# Side-chain substitutions in a nanobody designed against an OmpA-like domain

The target was the outer membrane protein OmpA-like transmembrane domain-containing protein of an unclassified Aquabacterium: MFKKMMLAAVMATAASGAMAQLYMGAGLGYAKIADACNGSVGSCEDSSLGLKLYGGFHLNASVSAELGYLDFGQATNDAGPLHAELDASAVVINAAFRAPVGRDLTGVARIGLASVTMDEKYNFAPNSSKSTSQLYLGLGLEYALQKNLKATFSYDLTHGEDASGDSGNLHLFSAGLQYAF

The starting nanobody, numbered sequentially and not by an antibody scheme, was: QVQLVESGGGLVQAGDSLRLSCAASGRTFNAKFSGWFRQALGKEREFVAVIYWSDGRTYYTDSVKGRFTISRDNAKNTVYLQMNSLKPEDTAVYYCARFQMFTRDSDYSDLRFAYWGQGTQVTVSS

Here is the predicted structure of the unmutated complex.
């Protein structure tokens, strides 16, 4: 019992020390698959609910490394009996650069690489999927709520290619929370 | 200006075969998909068969699988529908279409609407 309690305490202490530089965040918002509706037949919707999940590690007061998942939602296209869906998502590795822009308010610029996956789904043809490496850019604001908690507003931008060879920009505007360990 | 002209319809008996043709007239254009749709009296237009113009992959609605074959002739800019083992429930006006969905290529801006043929009647008597 005594040795197990000491081992647990050591592991908890080590985890707390390593986590002092860690944060995680989540956001929900508006996603748009740009130009998805150019030349499309019938009714076409290029925007939907989007999601951002990320974790980061502070390298210093201004710079951090981040790993994230962006869900750019879905575009839909309907024309009589035809139905099609185009889904976009990304796994992102980026640097984040922070500077104060006001009292309790911090500006964030993000740059990195994304693995962007585009899925095509049809009721008249087989589904297809393609993943490509793309540039990622982001801008954001962080507002301090408590010592370890921030409200976030983010704009995330990348690019996607589908299996048909079409491409376009992916936009995510989100609001959320970020928690520092 | 682009027109699609269907041909090959008619009156046949159950079990017979027909071959439909769809030729484009006017200026040449490419669309991602070419397909056949049908509309029976008092029903909505339904999907029958589609072919990817670029590589020739095909897909069929379940009720026609194994009986119908879509094909293309790129040199003639023509799409065909071979209809075998016809049934009375295949009775409809058959439309060909050229269309695309989810294009971000501005070169296809003139194709924001599907091009449809005028239709050809297929009647299968029992």
């Amino acid at each position: 019992m005594f040795k197990k309690m000491m081992l647990a305490a050591v592991m908890a202490t080590a985890a707390s020390g390593a986590m002092a530089q860690l944060y995680m965040g989540a956001g929900l918002g508006y996603a748009k698959i740009a130009d998805a509706c150019n030349g499309s037949v019938g009714s076409c919707e290029d925007s939907s609910l989007g999601l951002k999940l990320y974790g980061g590690f502070h390298l210093n007061a201004s710079v951090s490394a981040e790993l994230g998942y962006l869900d750019f939602g879905q575009a839909t296209n309907d024309a009589g009996p035809l139905h099609a869906e185009l889904d976009a998502s990304a796994v992102v590795i980026n640097a984040a650069f922070r500077a104060p822009v006001g009292r309790d308010l911090t500006g964030v610029a993000r740059i990195g690489l994304a693995s962007v996956t585009m899925d095509e789904k049809y009721n008249f043809a087989p589904n297809s999927s393609k993943s490509t490496s793309q540039l990622y850019l982001g801008l954001g604001l962080e507002y301090a709520l408590q010592k370890n908690l921030k409200a976030t507003f983010s704009y995330d931008l990348t690019h996607g290619e589908d299996a048909s060879g079409d491409s376009g920009n992916l936009h995510l505007f989100s609001a959320g929370l970020q928690y520092a360990f | 200006q682009v027109q699609l002209v269907e041909s090959g319809g008619g009156l046949v008996q159950a079990g017979d075969s027909l071959r439909l043709s769809c030729a484009a007239s006017g200026r040449t254009f490419n669309a991602k998909f070419s397909g056949w749709f049908r509309q029976a009296l008092g029903k909505e237009r339904e999907f029958v068969a589609v072919i990817y113009w670029s590589d020739g992959r095909t897909y069929y609605t379940d009720s026609v699988k194994g009986r119908f074959t879509i094909s293309r002739d790129n040199a003639k800019n023509t799409v065909y529908l071979q209809m075998n083992s016809l049934k009375p429930e295949d009775t409809a006006v058959y439309y060909c279409a050229r269309f695309q969905m989810f294009t971000r290529d501005s070169d296809y801006s003139d194709l924001r609407f599907a091009y449809w043929g005028q239709g050809t009647q297929v009647t299968v008597s029992s």

The site comprised target strand residues, including Ala75 to Asn77 and Ala84 to Leu86, and loops bearing Asn38, Val41 and Phe124. The binder approached chiefly through CDR3, supported by CDR1, CDR2 and the framework. Binding was never measured, and all structures and outcomes are computed predictions.

## 1. Positions 99, 102 and 111

The first mutant placed lysine, leucine and valine in place of CDR3 residues Phe99, Phe102 and Leu111. These had respectively contacted target Val41 and Leu82, lain against the strands, and grazed Gly39. In their presence, predicted binding appeared diminished. No reliable pose emerged, so the cause remained unclear.

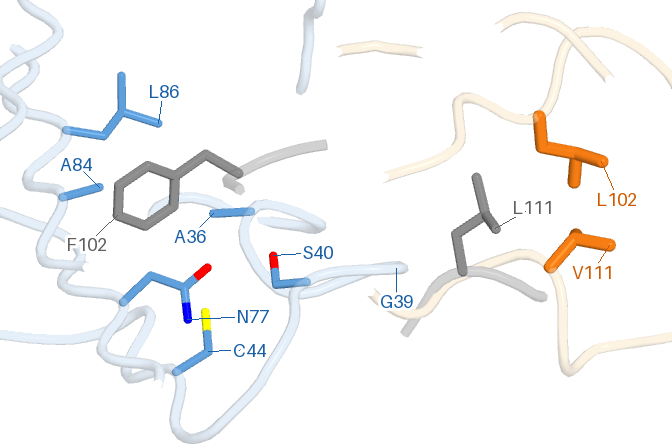
Leucine in place of Phe102 and valine in place of Leu111, overlaid on the earlier pose (old side chains gray, new orange), with target residues including Gly39, Asn77 and Leu86 in blue. These views use one predicted model apiece and draw its polar contacts as dashes; a bond that most other predictions lack is treated as absent in the text.

## 2. Positions 102, 104 and 112

Isoleucine, leucine and lysine stood in place of Phe102, Arg104 and Arg112. Arg104 had formed a salt bridge with target Asp162, and Arg112 had brushed Gly39. Against the starting design, this was predicted to be a better binder, and it became the current lead. Ile102 kept most strand contacts, Lys112 made a backbone hydrogen bond to target Gly39, and Leu104 reached Leu86 and Met118. Nonpolar packing may have outweighed the lost salt bridge.

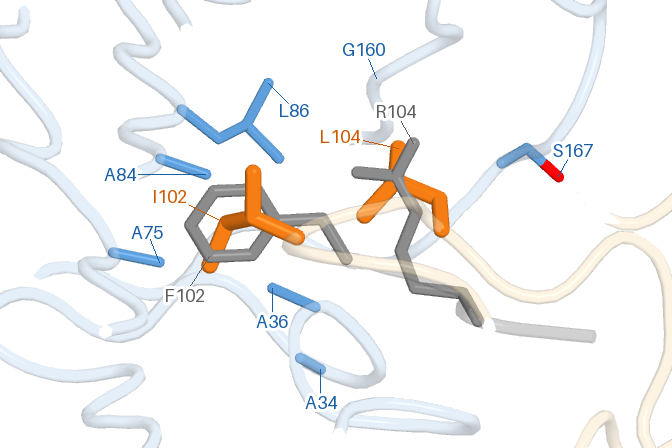
Leucine in place of Arg104 and isoleucine in place of Phe102, near target Ala36, Ala84 and Leu86.

## 3. Positions 104 and 112

Phenylalanine was put in place of Leu104, beside target Leu86, and glycine in place of Lys112, bonded to Gly39. The mutant showed far poorer predicted binding. Phe104 reached target Ile33 and Leu170, but the backbone bonds to Asp162 and Gly39 vanished, suggesting that the ring or the flexible glycine disturbed CDR3.

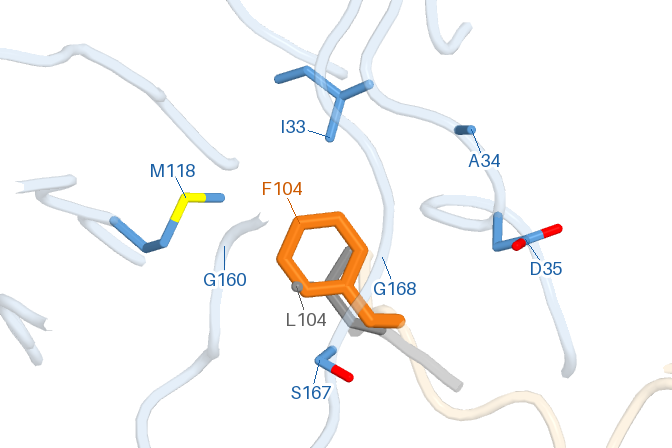
Phenylalanine in place of Leu104, near target Ile33, Met118 and Ser167.

## 4. Positions 33, 102, 104 and 111

Leucine, glycine, tryptophan and phenylalanine stood in place of Phe33, Ile102, Leu104 and Leu111. CDR1's Phe33 had met target Tyr122 and Phe124, the next two had flanked Leu86, and Leu111 had grazed Asn38. With these substitutions, modelled binding appeared greatly diminished. The pose was unreliable, although removing the side chain at 102 plausibly contributed.

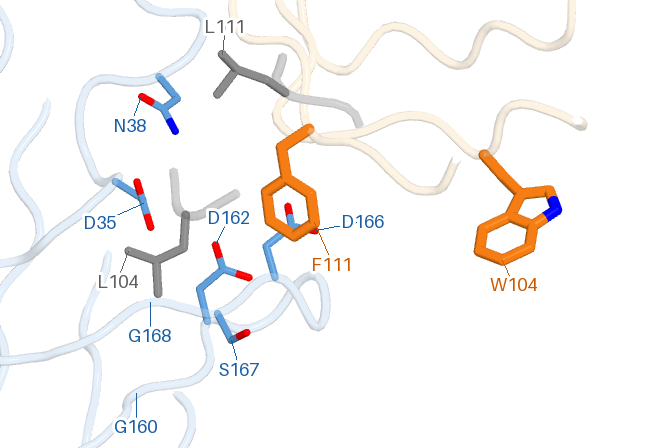
Tryptophan in place of Leu104 and phenylalanine in place of Leu111, overlaid on the earlier pose near target Asn38, Asp162 and Asp166.

## 5. Positions 59 and 102

Leucine was put in place of CDR2's Tyr59, which contacted target Pro81, Leu82 and Phe124, and arginine in place of the strand-facing Ile102. Against the current lead, this was predicted to be a far poorer binder. No dependable complex was obtained; a charge probably suited the largely nonpolar strand patch badly.

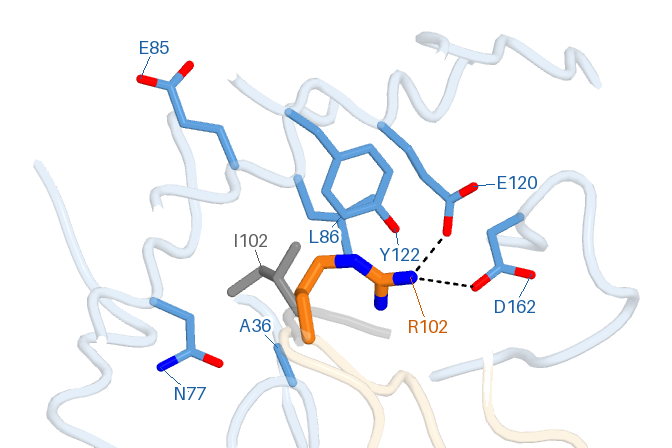
Arginine in place of Ile102, near target Asn77, Glu85 and Leu86.

## 6. Positions 102 and 114

Phenylalanine returned in place of Ile102 on the strands, with proline in place of Ala114, which had skimmed target Gly39 to Val41. The mutant showed better predicted binding and became the current lead. Phe102 regained target Cys44, Pro114 rested on Gly39 and Val41, and the binder's Met101 gained a backbone bond to Asn77. Broader packing or a stiffer loop could have been responsible.

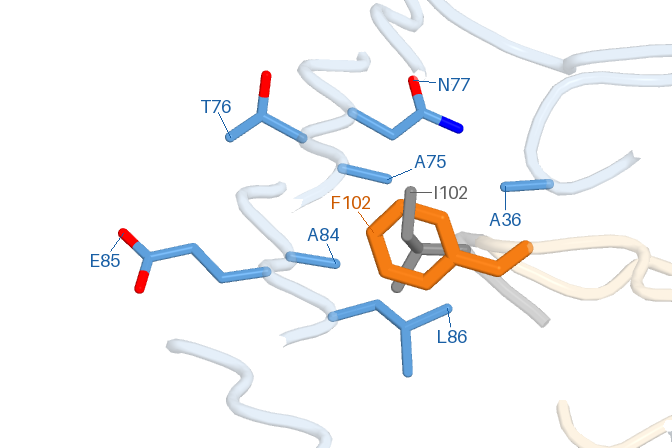
Phenylalanine in place of Ile102, near target Ala75, Asn77 and Leu86.

## 7. Positions 100, 103 and 105

Asparagine was put in place of Gln100, which grazed target Asp166, and serines in place of Thr103 and Asp105, which hydrogen-bonded to the backbone of Ala36 and Asn38, and of Ser167, respectively. In their presence, computed binding appeared diminished. The pose shifted and Ser105 bonded to target Asn38 instead, perhaps reflecting a less well anchored loop.

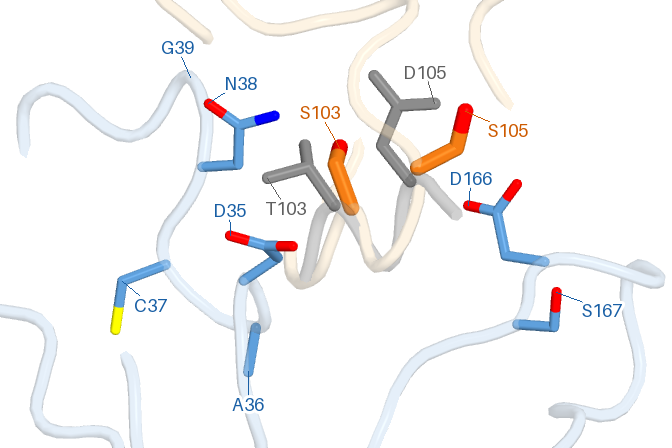
Serines in place of Thr103 and Asp105, near target Ala36, Asn38 and Ser167.

## 8. Positions 55 and 101

Tryptophans stood in place of CDR2's Asp55, at the edge of target Pro126, and Met101, which lay among Asn77, Leu82, Ala84, Tyr122 and Phe124. Relative to the current lead, a far poorer binder was predicted. No trustworthy pose resulted; the space around the flexible methionine may have been too tight for an indole.

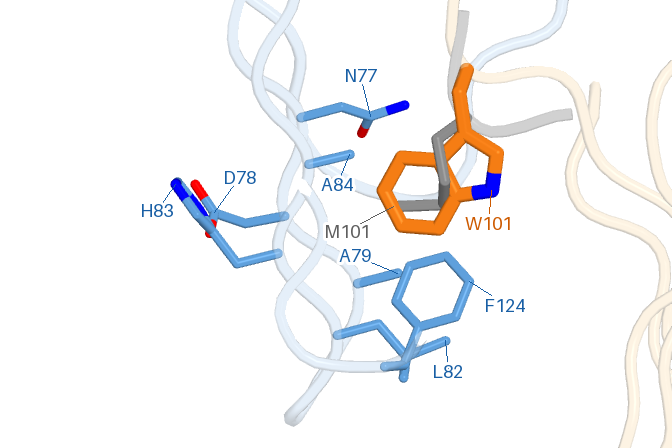
Tryptophan in place of Met101, near target Asn77, Leu82 and Phe124.

## 9. Positions 103 and 108

Serines were put in place of Thr103, bonded to target Ala36 and Asn38, and Tyr108, which lacked lasting contacts. The mutant showed essentially unchanged predicted binding, and the current lead was retained. Ser103 kept the Ala36 backbone bond and still touched Asn38, suggesting that threonine's methyl group was dispensable here.

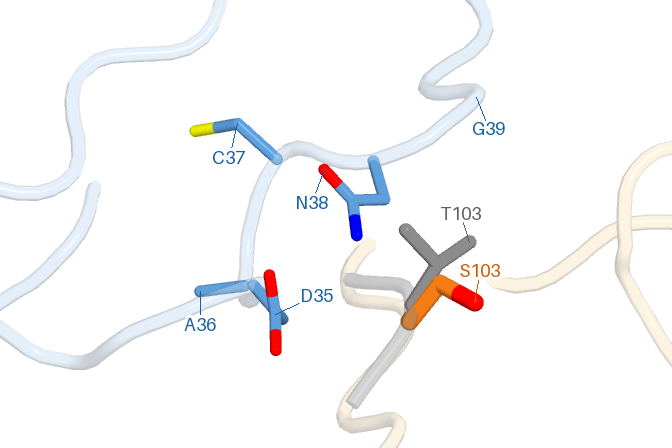
Serine in place of Thr103, near target Ala36 and Asn38.

## 10. Positions 52, 59, 102 and 107

Serine, glycine, lysine and tyrosine stood in place of Tyr52, Tyr59, Phe102 and Asp107. The CDR2 tyrosines had covered target Pro126 and Phe124, Phe102 had covered the strands, and Asp107 had no stable partner. With these substitutions, predicted binding appeared greatly diminished. Lys102 kept only target Leu86, and Gly59 scarcely reached Phe124, so the loss of three rings was the likely cause.

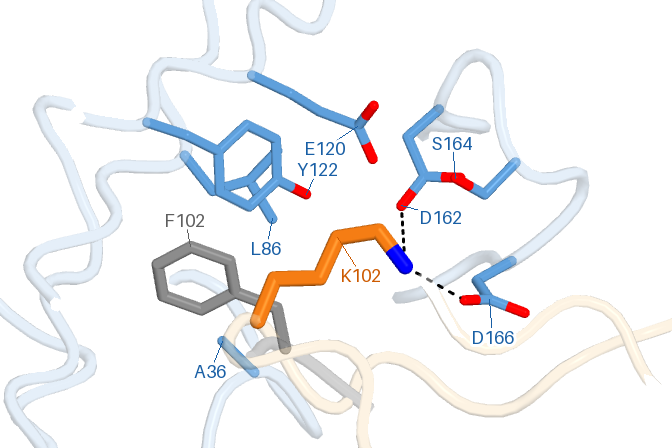
Lysine in place of Phe102, near target Leu86, Glu120 and Asp162.

## 11. Positions 50 and 102

Alanine was put in place of CDR2's Val50, which contacted target Phe124, and tryptophan in place of Phe102 on the strands. Against the current lead, this was predicted to be a poorer binder. Ala50 lost target Phe124, while Trp102 extended to Tyr122, possibly displacing the binder's Lys32 and Phe33, which both lost that partner.

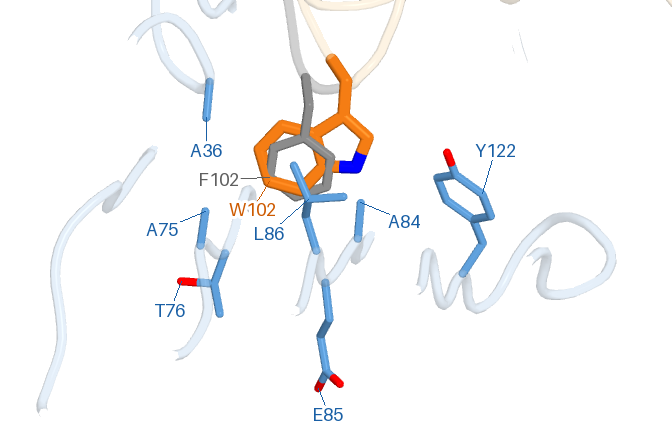
Tryptophan in place of Phe102, near target Ala84, Leu86 and Tyr122.

## 12. Positions 102 and 114

Methionine stood in place of the strand-facing Phe102, and tyrosine in place of Pro114, which lay on target Gly39 and Val41. The mutant showed far poorer modelled binding. Met102 lost target Cys44, Tyr114 exchanged Gly39 for Ala79, and the pose moved, perhaps to accommodate the bulky tyrosine.

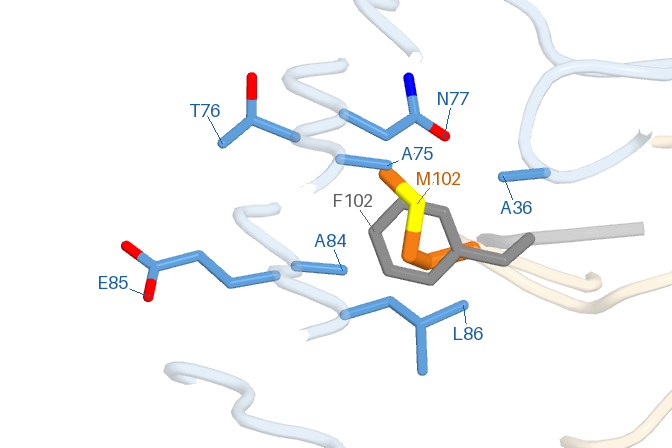
Methionine in place of Phe102, near target Ala75, Asn77 and Leu86.

## 13. Positions 33, 52, 57 and 104

Leucines were put in place of Phe33 and Arg57, and isoleucines in place of Tyr52 and Leu104. The first three had engaged target residues from Tyr122 to Pro126, while Leu104 had spanned Ala36, Leu86 and Asp166. In their presence, predicted binding appeared greatly diminished. Leu57 lost contact, Ile104 retained only target Asp166, and the binder's Lys32 lost its salt bridge to Glu120. Packing had apparently thinned on both sides of the site.

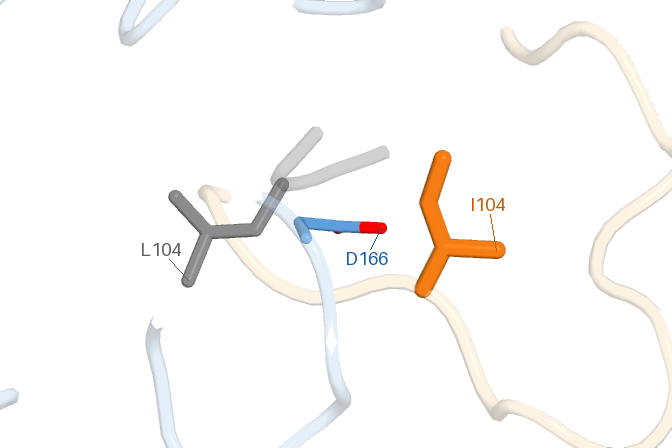
Isoleucine in place of Leu104 near target Asp166, with the old binder overlaid on the new pose.

## 14. Positions 102, 104 and 106

Asparagines stood in place of Phe102 and Ser106, with isoleucine in place of Leu104. Phe102 and Leu104 had shared target Leu86, and Ser106 had brushed Ser167. Compared with the current lead, a far poorer binder was predicted. The pose shifted, Asn102 lost target Cys44, Glu85 and Leu86, and Ile104 lost Ala36. A small amide probably covered the strands inadequately.

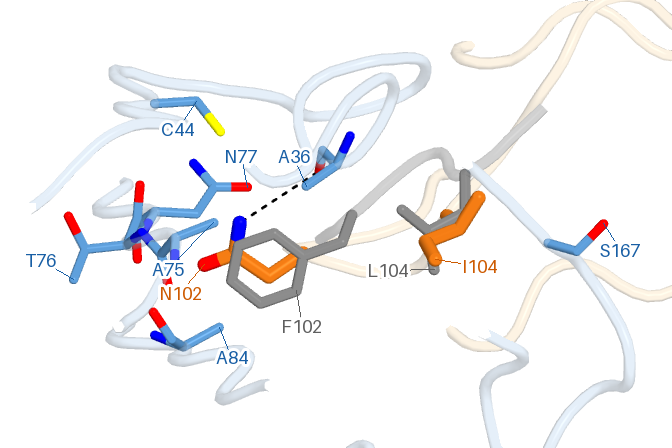
Asparagine in place of Phe102 and isoleucine in place of Leu104, near target Ala36, Asn77 and Ser167.

## 15. Positions 52, 102 and 106

Phenylalanine, methionine and glycine were put in place of Tyr52, Phe102 and Ser106, which lay by target Pro126, the strands and Ser167, respectively. The mutant showed poorer predicted binding. Phe52 preserved its contacts, but Met102 again missed target Cys44, and backbone bonds to Asn77 and Ala36 disappeared. Methionine or glycine may have loosened CDR3.

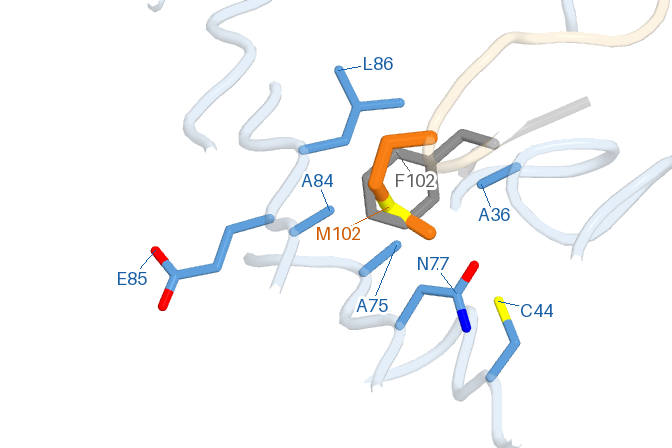
Methionine in place of Phe102, near target Cys44, Asn77 and Leu86.

## 16. Positions 104, 107, 113 and 114

Glutamates stood in place of Leu104 and Asp107, serine in place of Phe113, and glycine in place of Pro114. Leu104 had met target Leu86 and Asp162, Asp107 had no stable partner, and the other two had bordered Gly39. With these substitutions, computed binding appeared greatly diminished. The pose moved, Glu104 lay near target Asp35, and Gly114 only grazed Val41, suggesting charge repulsion and lost packing.

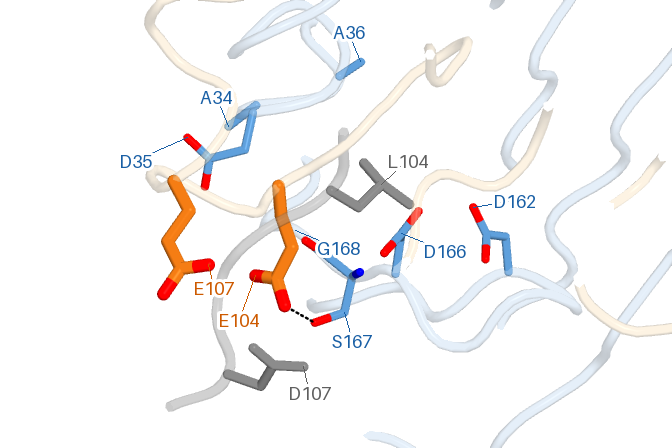
Glutamates in place of Leu104 and Asp107, near target Asp35, Asp162 and Asp166.

## 17. Positions 100, 105, 108 and 113

Asparagine was put in place of Gln100, serines in place of Asp105 and Tyr108, and tyrosine in place of Phe113. Of these, only Asp105 had a firm contact, a backbone bond to target Ser167. Against the current lead, this was predicted to be a better binder, and it was carried forward. Ser105 kept that bond, and Thr103 gained another to target Ala36. The contacts explained little, and the substitutions at 100 and 105 had fared differently in mutant 7, so their effect seemed to depend on context.

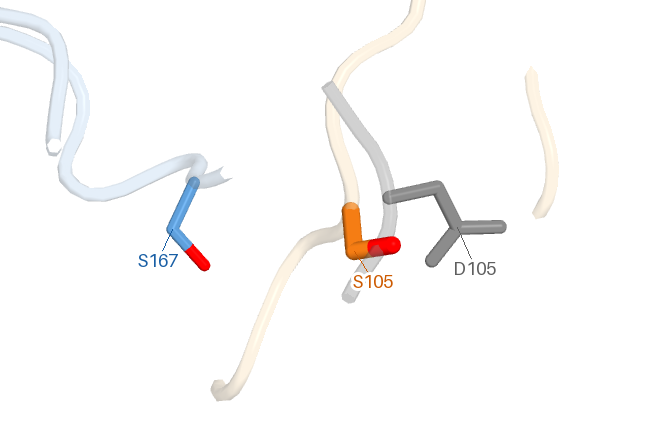
Serine in place of Asp105, near target Ser167.

## 18. Positions 33, 99 and 107

Tyrosine, isoleucine and arginine stood in place of Phe33, Phe99 and Asp107, which lay by target Tyr122 and Phe124, Val41, and the like-charged Glu161, respectively. The mutant showed poorer predicted binding. Tyr33 kept its partners and Arg107 found none, while Ile99 left target Val41 for Leu82 and Phe124. That exchange may have driven an accompanying shift in pose.

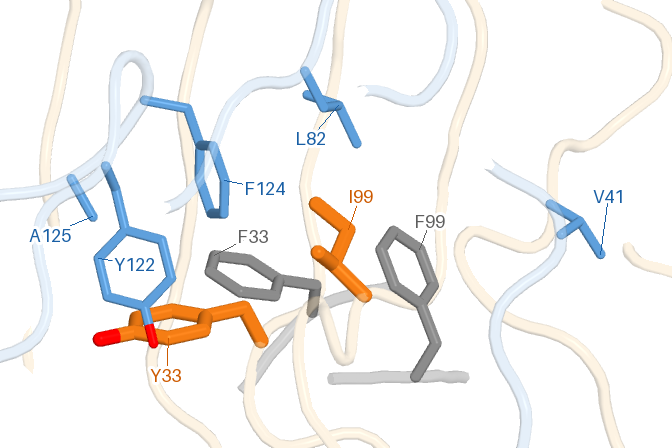
Tyrosine in place of Phe33 and isoleucine in place of Phe99, near target Val41, Leu82 and Phe124.

## What the target favored

Mutant 17 was the best design overall, with a confidently modelled interface and far better predicted binding than the start. It carried the new residues Asn100, Leu104, Ser105, Ser108, Lys112, Tyr113 and Pro114: QVQLVESGGGLVQAGDSLRLSCAASGRTFNAKFSGWFRQALGKEREFVAVIYWSDGRTYYTDSVKGRFTISRDNAKNTVYLQMNSLKPEDTAVYYCARFNMFTLSSDSSDLKYPYWGQGTQVTVSS

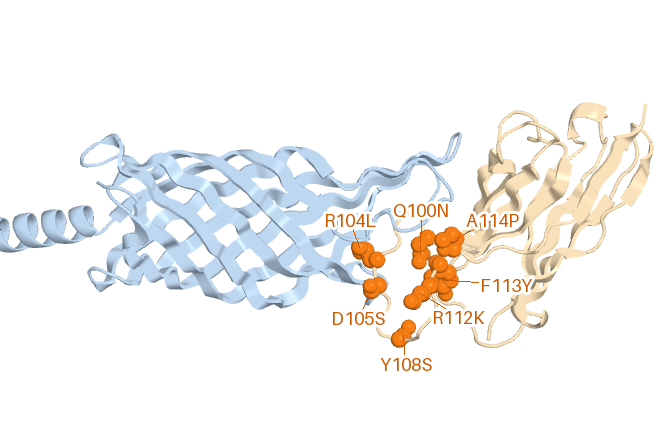
The final complex, with the target pale blue, the binder pale orange and side chains differing from the start as orange spheres.

Because substitutions came in groups, individual preferences remain inferences. The predictions favored a nonpolar CDR3 core: flexible Met101 between target Leu82 and Phe124, phenylalanine or possibly isoleucine at 102 on the strands, and leucine at 104 beside Leu86. Threonine or serine at 103 held the backbone of target Ala36, while Phe99 and Pro114 covered Val41. Outside CDR3, they favored Lys32 paired with target Glu120, and Val50 with aromatic residues at 33, 52 and 59 around the Phe124 loop.

They disfavored mutants bearing charged, small or oversized residues at 102, tryptophan at 101, isoleucine, aromatic rings or glutamate at 104, or lacking the rings around target Phe124.